# Changing a nanobody against a SnoaL-like domain-containing protein

The target is a SnoaL-like domain-containing protein from the Bacteroidota/Chlorobiota group, possibly one domain of it: MKYFLPILLIFLLLSCSTSEDQLSTEEEVKEKERIVEVLKAYNKAYEKKNFSEMVRYLANDLTFFGSDSGETVKSLSEFKIAIEKQWQEVDSMKYGDMVDVYILMDSKGKIASAIYGVPLQMWSNGKSVNLFLRVARTLKKEGGNWVIASGITGITRTSKSVKDLFEN

The starting binder is a nanobody: QVKLQESGGGLVQPGGSLRLSCASSVPLSSIKFMGWYRQAPGKQRELVAGIFNSGVTVYADSVKGRFTISRDDAKNTVFLQMNSLTTEDTAVYYCNARVSRGDRSYDYWGQGTQVTVSS

Folding the sequences together gives this model.
């Protein structure tokens, strides 16, 4: 009698621990849509040079890598310094549409990886540059909201082939 | 007013493949989300695969790695490539389009195409 009761409790606990709150396919659709909306809103806040709005979409313990080797941002305070310096160097900027978006998410909808491409046009002192960015973001859910916890941004070359690297 | 036309269903042996097509009467860029749903006899309709106009995809766990959804904007067509089919995949497959206009979301459905996996 005593030995059966502990075994039954273990099985019940294991059964309870395996009945996790997994997302249905329909719930996954909604969460991926929310992640895309967060990424767009974050980019929009960057266009407006609005740091307080950008922070709404950032985790407190964020980490970002810049496009240059060795550039890292490991806190909100470091991020603020870096982005305000960038804003001083650029008059205005505008994102195009995000393309080639891929989102991988855990079964409970608590953490996600997003990658995408996006055009960025920037203006400074009567000159413009058109960039195409390759972006990777890690997101996590805090208080029911998706926030960006880490990422990297790369700038693509305009070269069309590996062959061009060796000739130029 | 979105009209959806499915094609590509049929009878196939276990382990076989089929490719479903859903042609849209409007440009895919005007459709927020397109999905393939299926309904087996006595079962509720379930989302199998979906694709947003951003390119983001979603798959039911039962089909991950076997099914691939894709779109061809020039043809206004969404495809479902179904590989390694089993009898559990036997169902009517419905194309769905979700269109947002302002605050409202509208769903449009095709008439369905039968997929039968049988030896």
């Amino acid at each position: 009698m005593k030995y059966f009761l502990p075994i039954l409790l273990i099985f019940l606990l294991l059964s309870c621990s395996t009945s996790e709150d997994q997302l249905s396919t329909e719930e996954e659709v909604k969460e991926k849509e929310r992640i895309v909306e967060v990424l767009k809103a974050y980019n929009k806040a960057y266009e407006k040079k609005n740091f307080s709005e950008m922070v709404r979409y950032l985790a407190n313990d964020l980490t970002f890598f810049g496009s240059d080797s060795g550039e890292t941002v490991k806190s909100l305070s470091e991020f603020k310094i870096a982005i305000e310096k960038q804003w001083q160097e650029v008059d205005s900027m505008k994102y195009g549409d995000m393309v080639d978006v891929y989102i991988l998410m855990d079964s409970k909808g608590k953490i996600a990886s997003a990658i995408y491409g996006v055009p960025l046009q920037m203006w400074s002192n009567g000159k413009s540059v058109n960039l195409f960015l390759r972006v990777a973001r890690t997101l996590k859910k805090e208080g029911g909201n998706w926030v960006i916890a880490s990422g990297i941004t790369g700038i693509t070359r305009t070269s069309k082939s590996v062959k061009d690297l060796f000739e130029n | 007013q979105v009209k959806l036309q499915e094609s590509g269903g049929g009878l196939v042996q276990p382990g076989g493949s089929l490719r479903l097509s859903c042609a849209s009467s409007v440009p895919l860029s005007s459709i927020k989300f397109m999905g393939w749903y299926r309904q087996a006899p006595g079962k509720q309709r379930e989302l199998v695969a979906g694709i947003f106009n951003s390119g983001v995809t979603v798959y039911a766990d039962s089909v991950k790695g076997r099914f691939t959804i894709s779109r061809d904007d020039a043809k206004n067509t969404v495809f479902l490539q179904m590989n390694s089919l089993t009898t559990e995949d036997t169902a009517v497959y419905y194309c769905n389009a979700r269109v947002s206009r302002g605050d409202r979301s509208y769903d449009y459905w095709g008439q369905g195409t039968q997929v039968t996996v049988s030896s």

Numbering runs sequentially along each chain and follows no antibody scheme. The target site combines a helical stretch (T25, E26, E28, V29, K30, K32, E33, V36, K40) with loop residues M98, D100 and V101 and strand residue I103, setting hydrophobic side chains among charged ones.

All structures and effects on binding here are a model's predictions, presumably reasonable but not measured. Each variant is made from the best design so far, the baseline, and compared with it.

## S54E and T57P

In the binder's CDR2, S54 rests against target V101, and T57 makes a backbone hydrogen bond to target K32. What happens with glutamate and proline here?

Predicted binding is much weaker, and no reliable pose emerges. Proline may disturb the hydrogen-bonding backbone, or glutamate may sit poorly beside a hydrophobic residue.

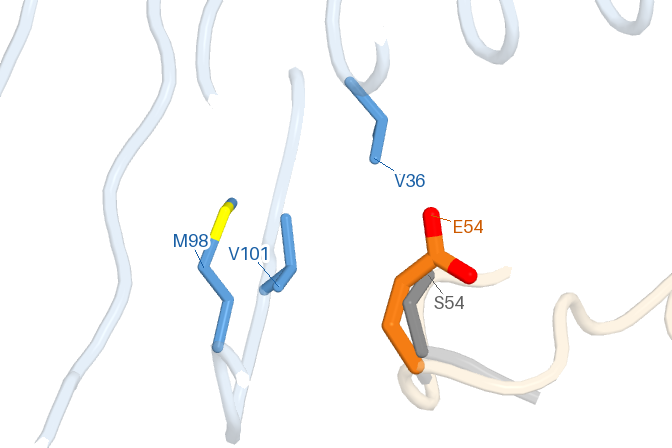
S54E overlaid on the baseline pose near target V36, M98 and V101, with the old side chain gray, the new one orange and target residues blue. Only one of the repeated predictions is pictured each time, with dashes for its possible hydrogen bonds; the discussion ignores those that don't recur across predictions.

## V58A and S100T

Binder V58 in CDR2 contacts target E28, V29 and K32, while S100 in CDR3 has no steady partner. How do alanine and threonine fare?

The modelled interface deteriorates sharply, leaving the binder's placement uncertain. Lost packing from valine's two methyl groups is the likelier cause, although the changes are not tested separately.

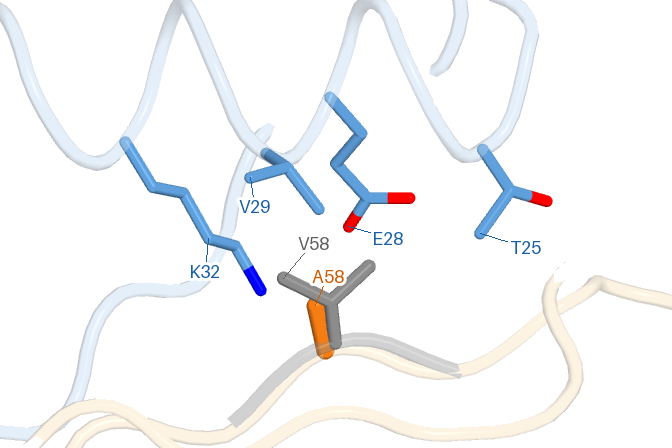
V58A overlaid on the baseline pose, with target T25, E28, V29 and K32.

## S54L and G55N

Binder S54 lies against target V101, which neighbouring G55 only grazes. What do leucine and asparagine do?

The modelled interaction gets much weaker, with no dependable pose. Leucine may be too long, or the CDR2 turn may need glycine's backbone freedom.

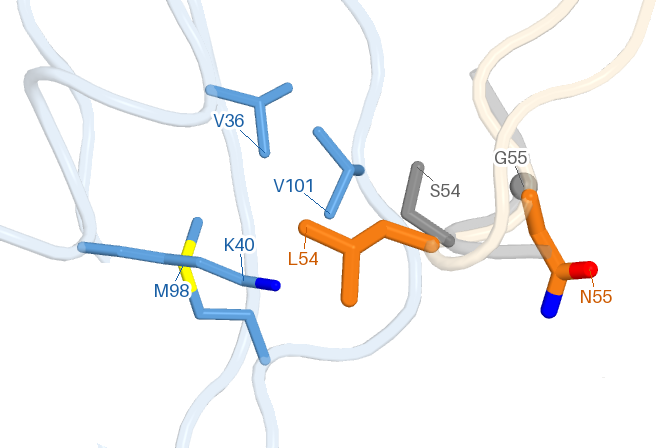
S54L and G55N with target V36, K40, M98 and V101.

## K32R and F52T

The binder's own K32, in CDR1, forms a salt bridge with target E33, and F52 in CDR2 covers target V29 and E33. What follows from arginine and threonine?

Predicted binding is far weaker, and the model cannot place the binder confidently. Arginine keeps the charge, so suspicion falls more on small, polar threonine, which may leave target V29 poorly covered.

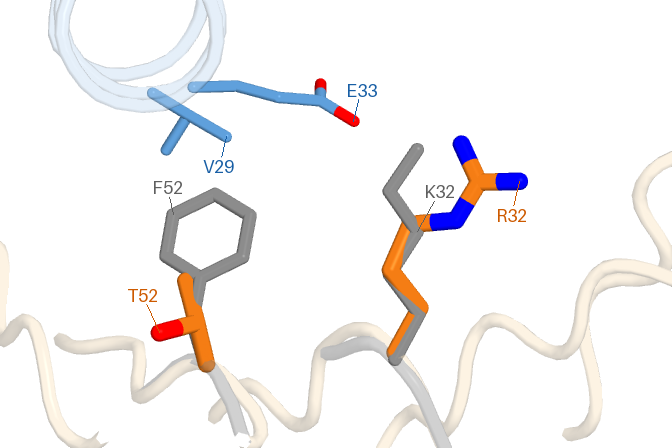
K32R and F52T overlaid on the baseline pose, with target V29 and E33.

## F52M

Binder F52 presents a rigid ring to target V29 and E33. What if it alone becomes methionine?

The modelled interface improves, and F52M enters the baseline. M52 keeps both contacts and adds target K32, while binder framework residue Y37 now packs against target E26. A flexible hydrophobic chain probably fits better around valine and the nonpolar stems of lysine and glutamate.

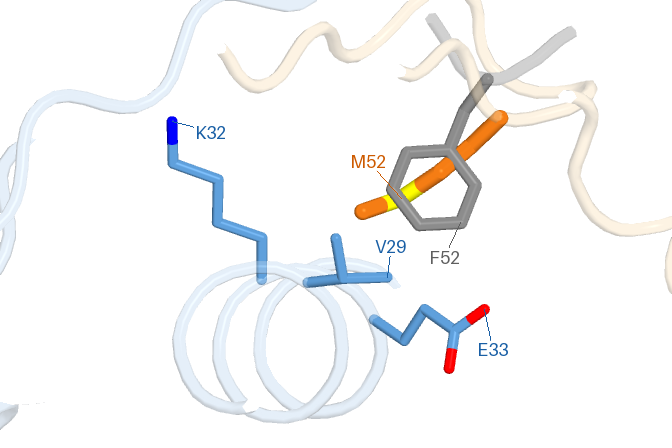
F52M with target V29, K32 and E33.

## S54R and V56Y

Binder S54 now brushes target V36 and V101, while V56, also in CDR2, nestles against target K32, V101 and I103. How do arginine and tyrosine compare?

They make the modelled interaction much weaker, and no clear pose remains. Either large side chain could crowd this patch, and arginine may also be repelled by the target's lysines.

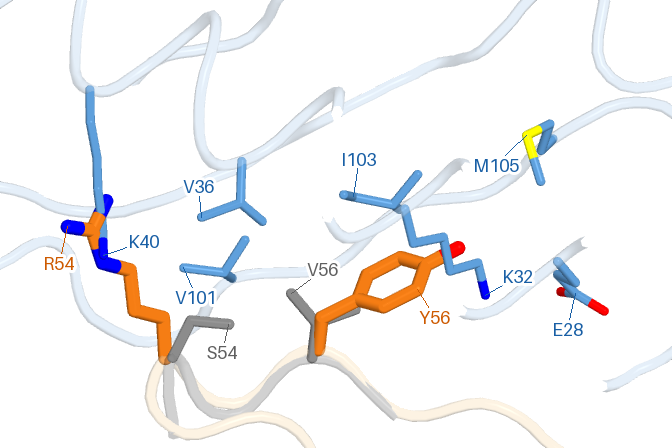
V56Y and S54R overlaid on the baseline pose, with target residues including K32, V36, K40, V101 and I103.

## F33W and T57I

Binder F33 in CDR1 sits on target V29, and T57 supplies the backbone hydrogen bond to target K32. What is the effect of tryptophan and isoleucine?

The modelled interface deteriorates greatly, with no trustworthy contacts to inspect. The larger ring may not fit against the helix, though isoleucine could also unsettle CDR2.

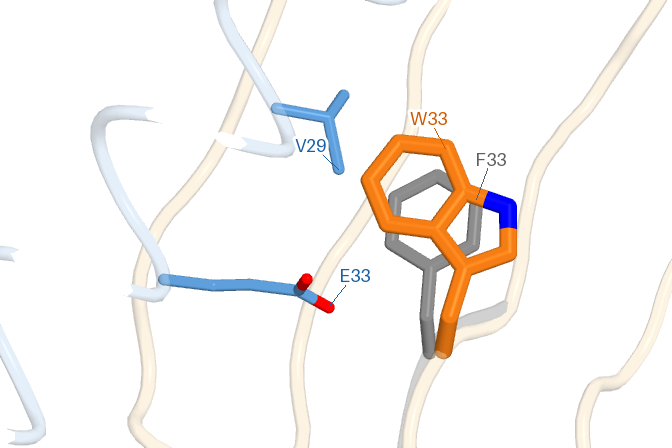
F33W overlaid on the baseline pose, with target V29 and E33.

## S54Y and G55Y

Binder S54 lightly touches target V36 and V101, and G55 just reaches V101. What do two tyrosines bring?

Predicted binding is much weaker. Y54 contacts target V36, K40, M98 and V101, but Y55 finds no steady partner, and binder V56 loses target I103. The new contacts may come at the cost of a distorted CDR2, so touching more residues need not help.

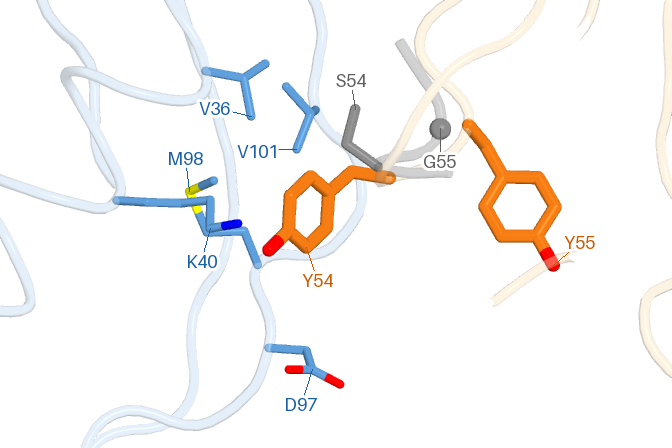
S54Y and G55Y with target V36, K40, D97, M98 and V101.

## G55D

Binder G55 makes only a glancing contact with target V101. What happens when aspartate is the sole change?

The modelled interaction gets far weaker, and the pose becomes uncertain. This isolates position 55. Variants carrying asparagine or tyrosine there also lose, which suggests a need for glycine's flexibility or small size rather than a problem of charge alone.

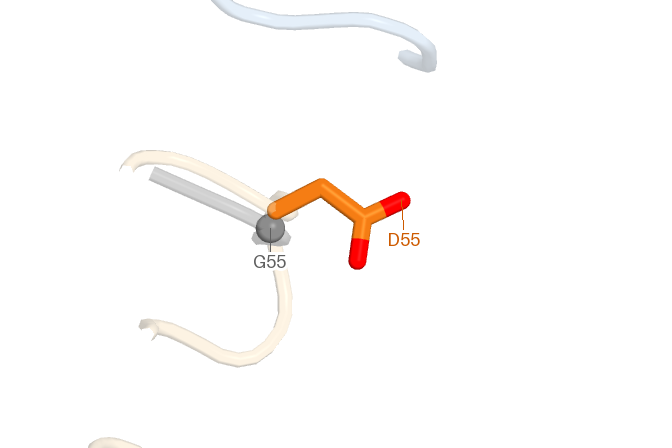
G55D, with no target residue close enough to be drawn.

## F33V and Y59S

Binder F33 covers target V29, while Y59 in CDR2 skims target T25 and E28. How does the design respond to valine and serine?

A large deterioration of the modelled interface follows. V33 and S59 keep the same partners, but binder Y37 no longer packs against target E26. Removing the rings may withdraw support from nearby binder residues, though neither change can be blamed individually.

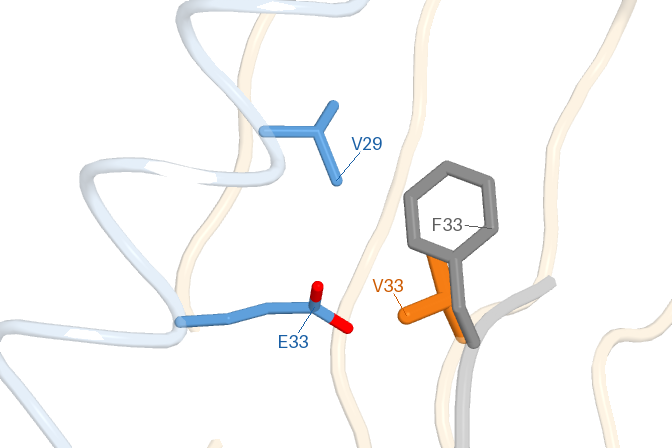
F33V with target V29 and E33.

## K32Y and Y59N

In this baseline, binder K32 only grazes target E33, and Y59 stays marginal to target T25 and E28. What comes of tyrosine at 32 and asparagine at 59?

Predicted binding is far weaker, with no settled pose. Such light contacts do not explain so large a loss.

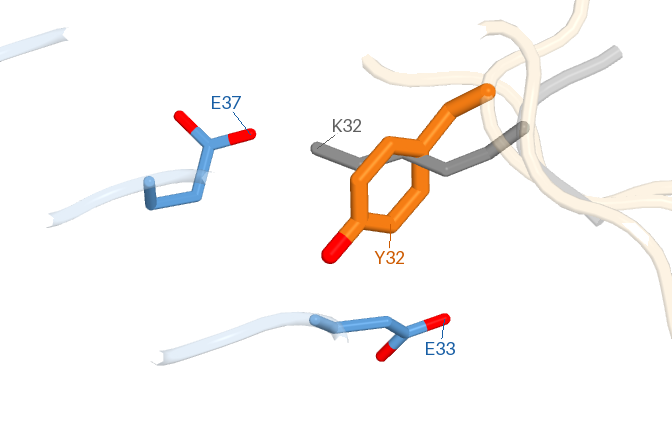
Binder K32Y with target E33 and E37.

## F33Y and V58L

Binder F33 and V58 both meet target V29, and V58 also meets E28. What do an added hydroxyl and a longer aliphatic chain do?

The modelled interaction gets much weaker, and the binder has no reliable placement. Every variant altering either position loses, suggesting a close fit around target V29, although each carries two changes.

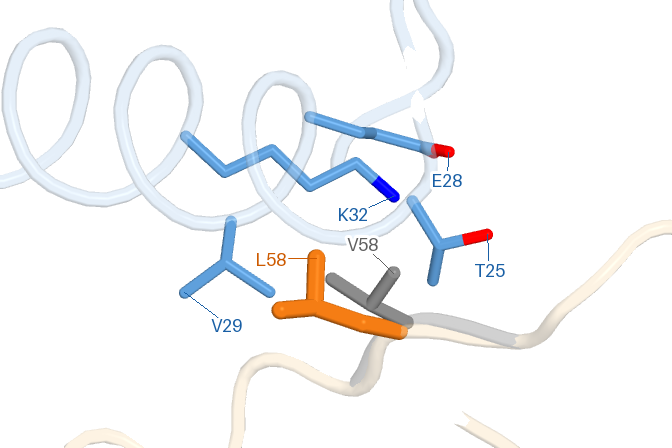
V58L overlaid on the baseline pose, with target T25, E28, V29 and K32.

## N53K and Y59F

Binder N53 in CDR2 has no steady target contact, and Y59 brushes target T25 and E28. How do lysine and phenylalanine fare?

Predicted binding is stronger, and both changes join the baseline. The contacts stay the same and leave the gain unexplained. Lysine might complement the helix's glutamates from a distance, or the ring at 59 might sit better without its hydroxyl.

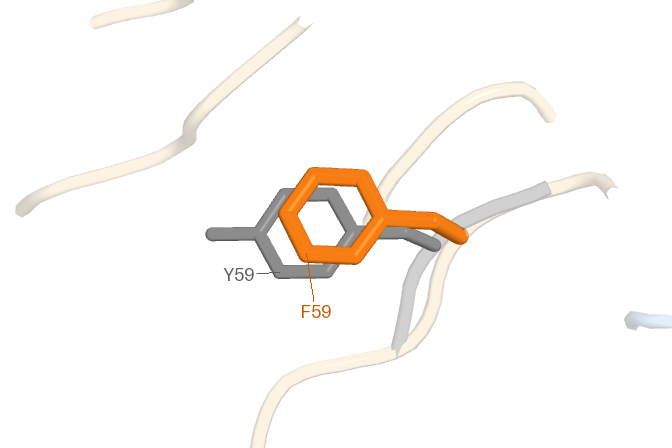
Y59F, with no target residue near enough to be drawn.

## M52L and F59L

Binder M52 lies across target V29, K32 and E33, while F59 skims target T25 and E28. What if both become leucine?

Predicted binding is about the same, so the baseline keeps M52 and F59. L52 loses target V29, but binder S54 gains packing against target V36, and binder V58 against target K32, which may compensate. L59 keeps the light contacts, suggesting that a ring is not essential there.

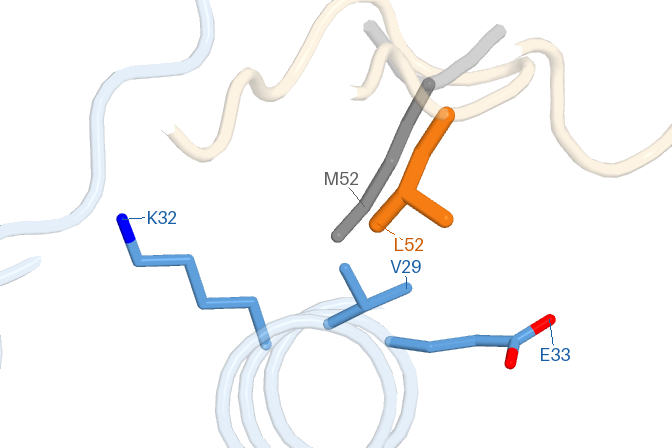
M52L with target V29, K32 and E33.

## S54V and S105D

Binder S54 just reaches target V36 and V101, and S105 in CDR3 has no steady partner. What do valine and aspartate do?

The modelled interaction gets stronger, and both changes are kept. V54 packs against target V36 and V101, D105 grazes target K30, and binder R98 gains a salt bridge to target E33. Compact valine plausibly suits this hydrophobic patch better than the larger residues tried, while aspartate may help position R98. Either change or both could account for the gain.

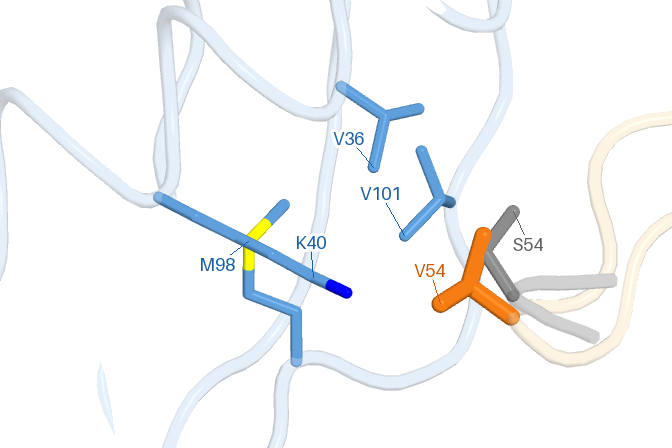
S54V with target V36, K40, M98 and V101.

## What this target wants from a binder

The best design carries F52M, N53K, S54V, Y59F and S105D: QVKLQESGGGLVQPGGSLRLSCASSVPLSSIKFMGWYRQAPGKQRELVAGIMKVGVTVFADSVKGRFTISRDDAKNTVFLQMNSLTTEDTAVYYCNARVSRGDRDYDYWGQGTQVTVSS

Its predicted binding is far stronger than that of the starting nanobody, and its interface is modelled with confidence.

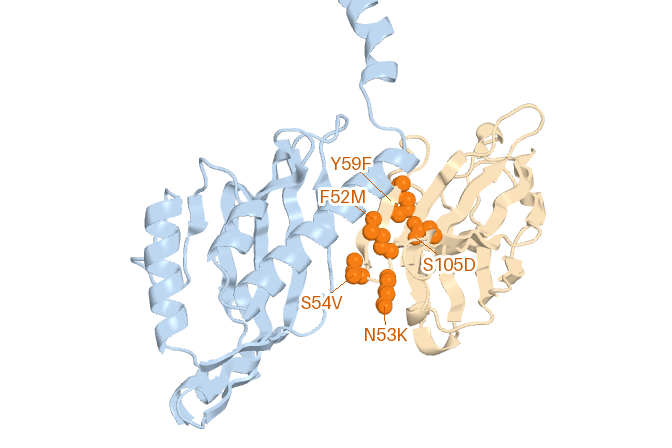
The final complex, with the target pale blue, the binder pale orange and side chains that differ from the start as orange spheres.

The predictions favor an interface carried by modestly sized hydrophobic side chains in CDR2. Binder M52 spans target V29, K32 and E33, binder V54 and V56 cover target V36, V101 and I103, and binder V58 joins CDR1's F33 around target V29. Framework L47 adds packing against target T25 and E26.

Polar contacts complete the modelled interface: binder Y37 hydrogen-bonds to target E26, T57 makes its backbone bond to target K32, and R98 pairs with target E33 despite the like charge of target K30 nearby. The predictions also favor glycine at binder position 55 and a hydrophobic residue at 59. Binder K53, V54, F59 and D105 are supported only as members of pairs.

The predictions disfavor replacing binder G55 and, on the less certain evidence of paired changes, large or charged residues at 54, tyrosine at 56, altering F33, T57 or V58, and small polar residues at 52 or 59. On this surface, they favor a close fit over added bulk.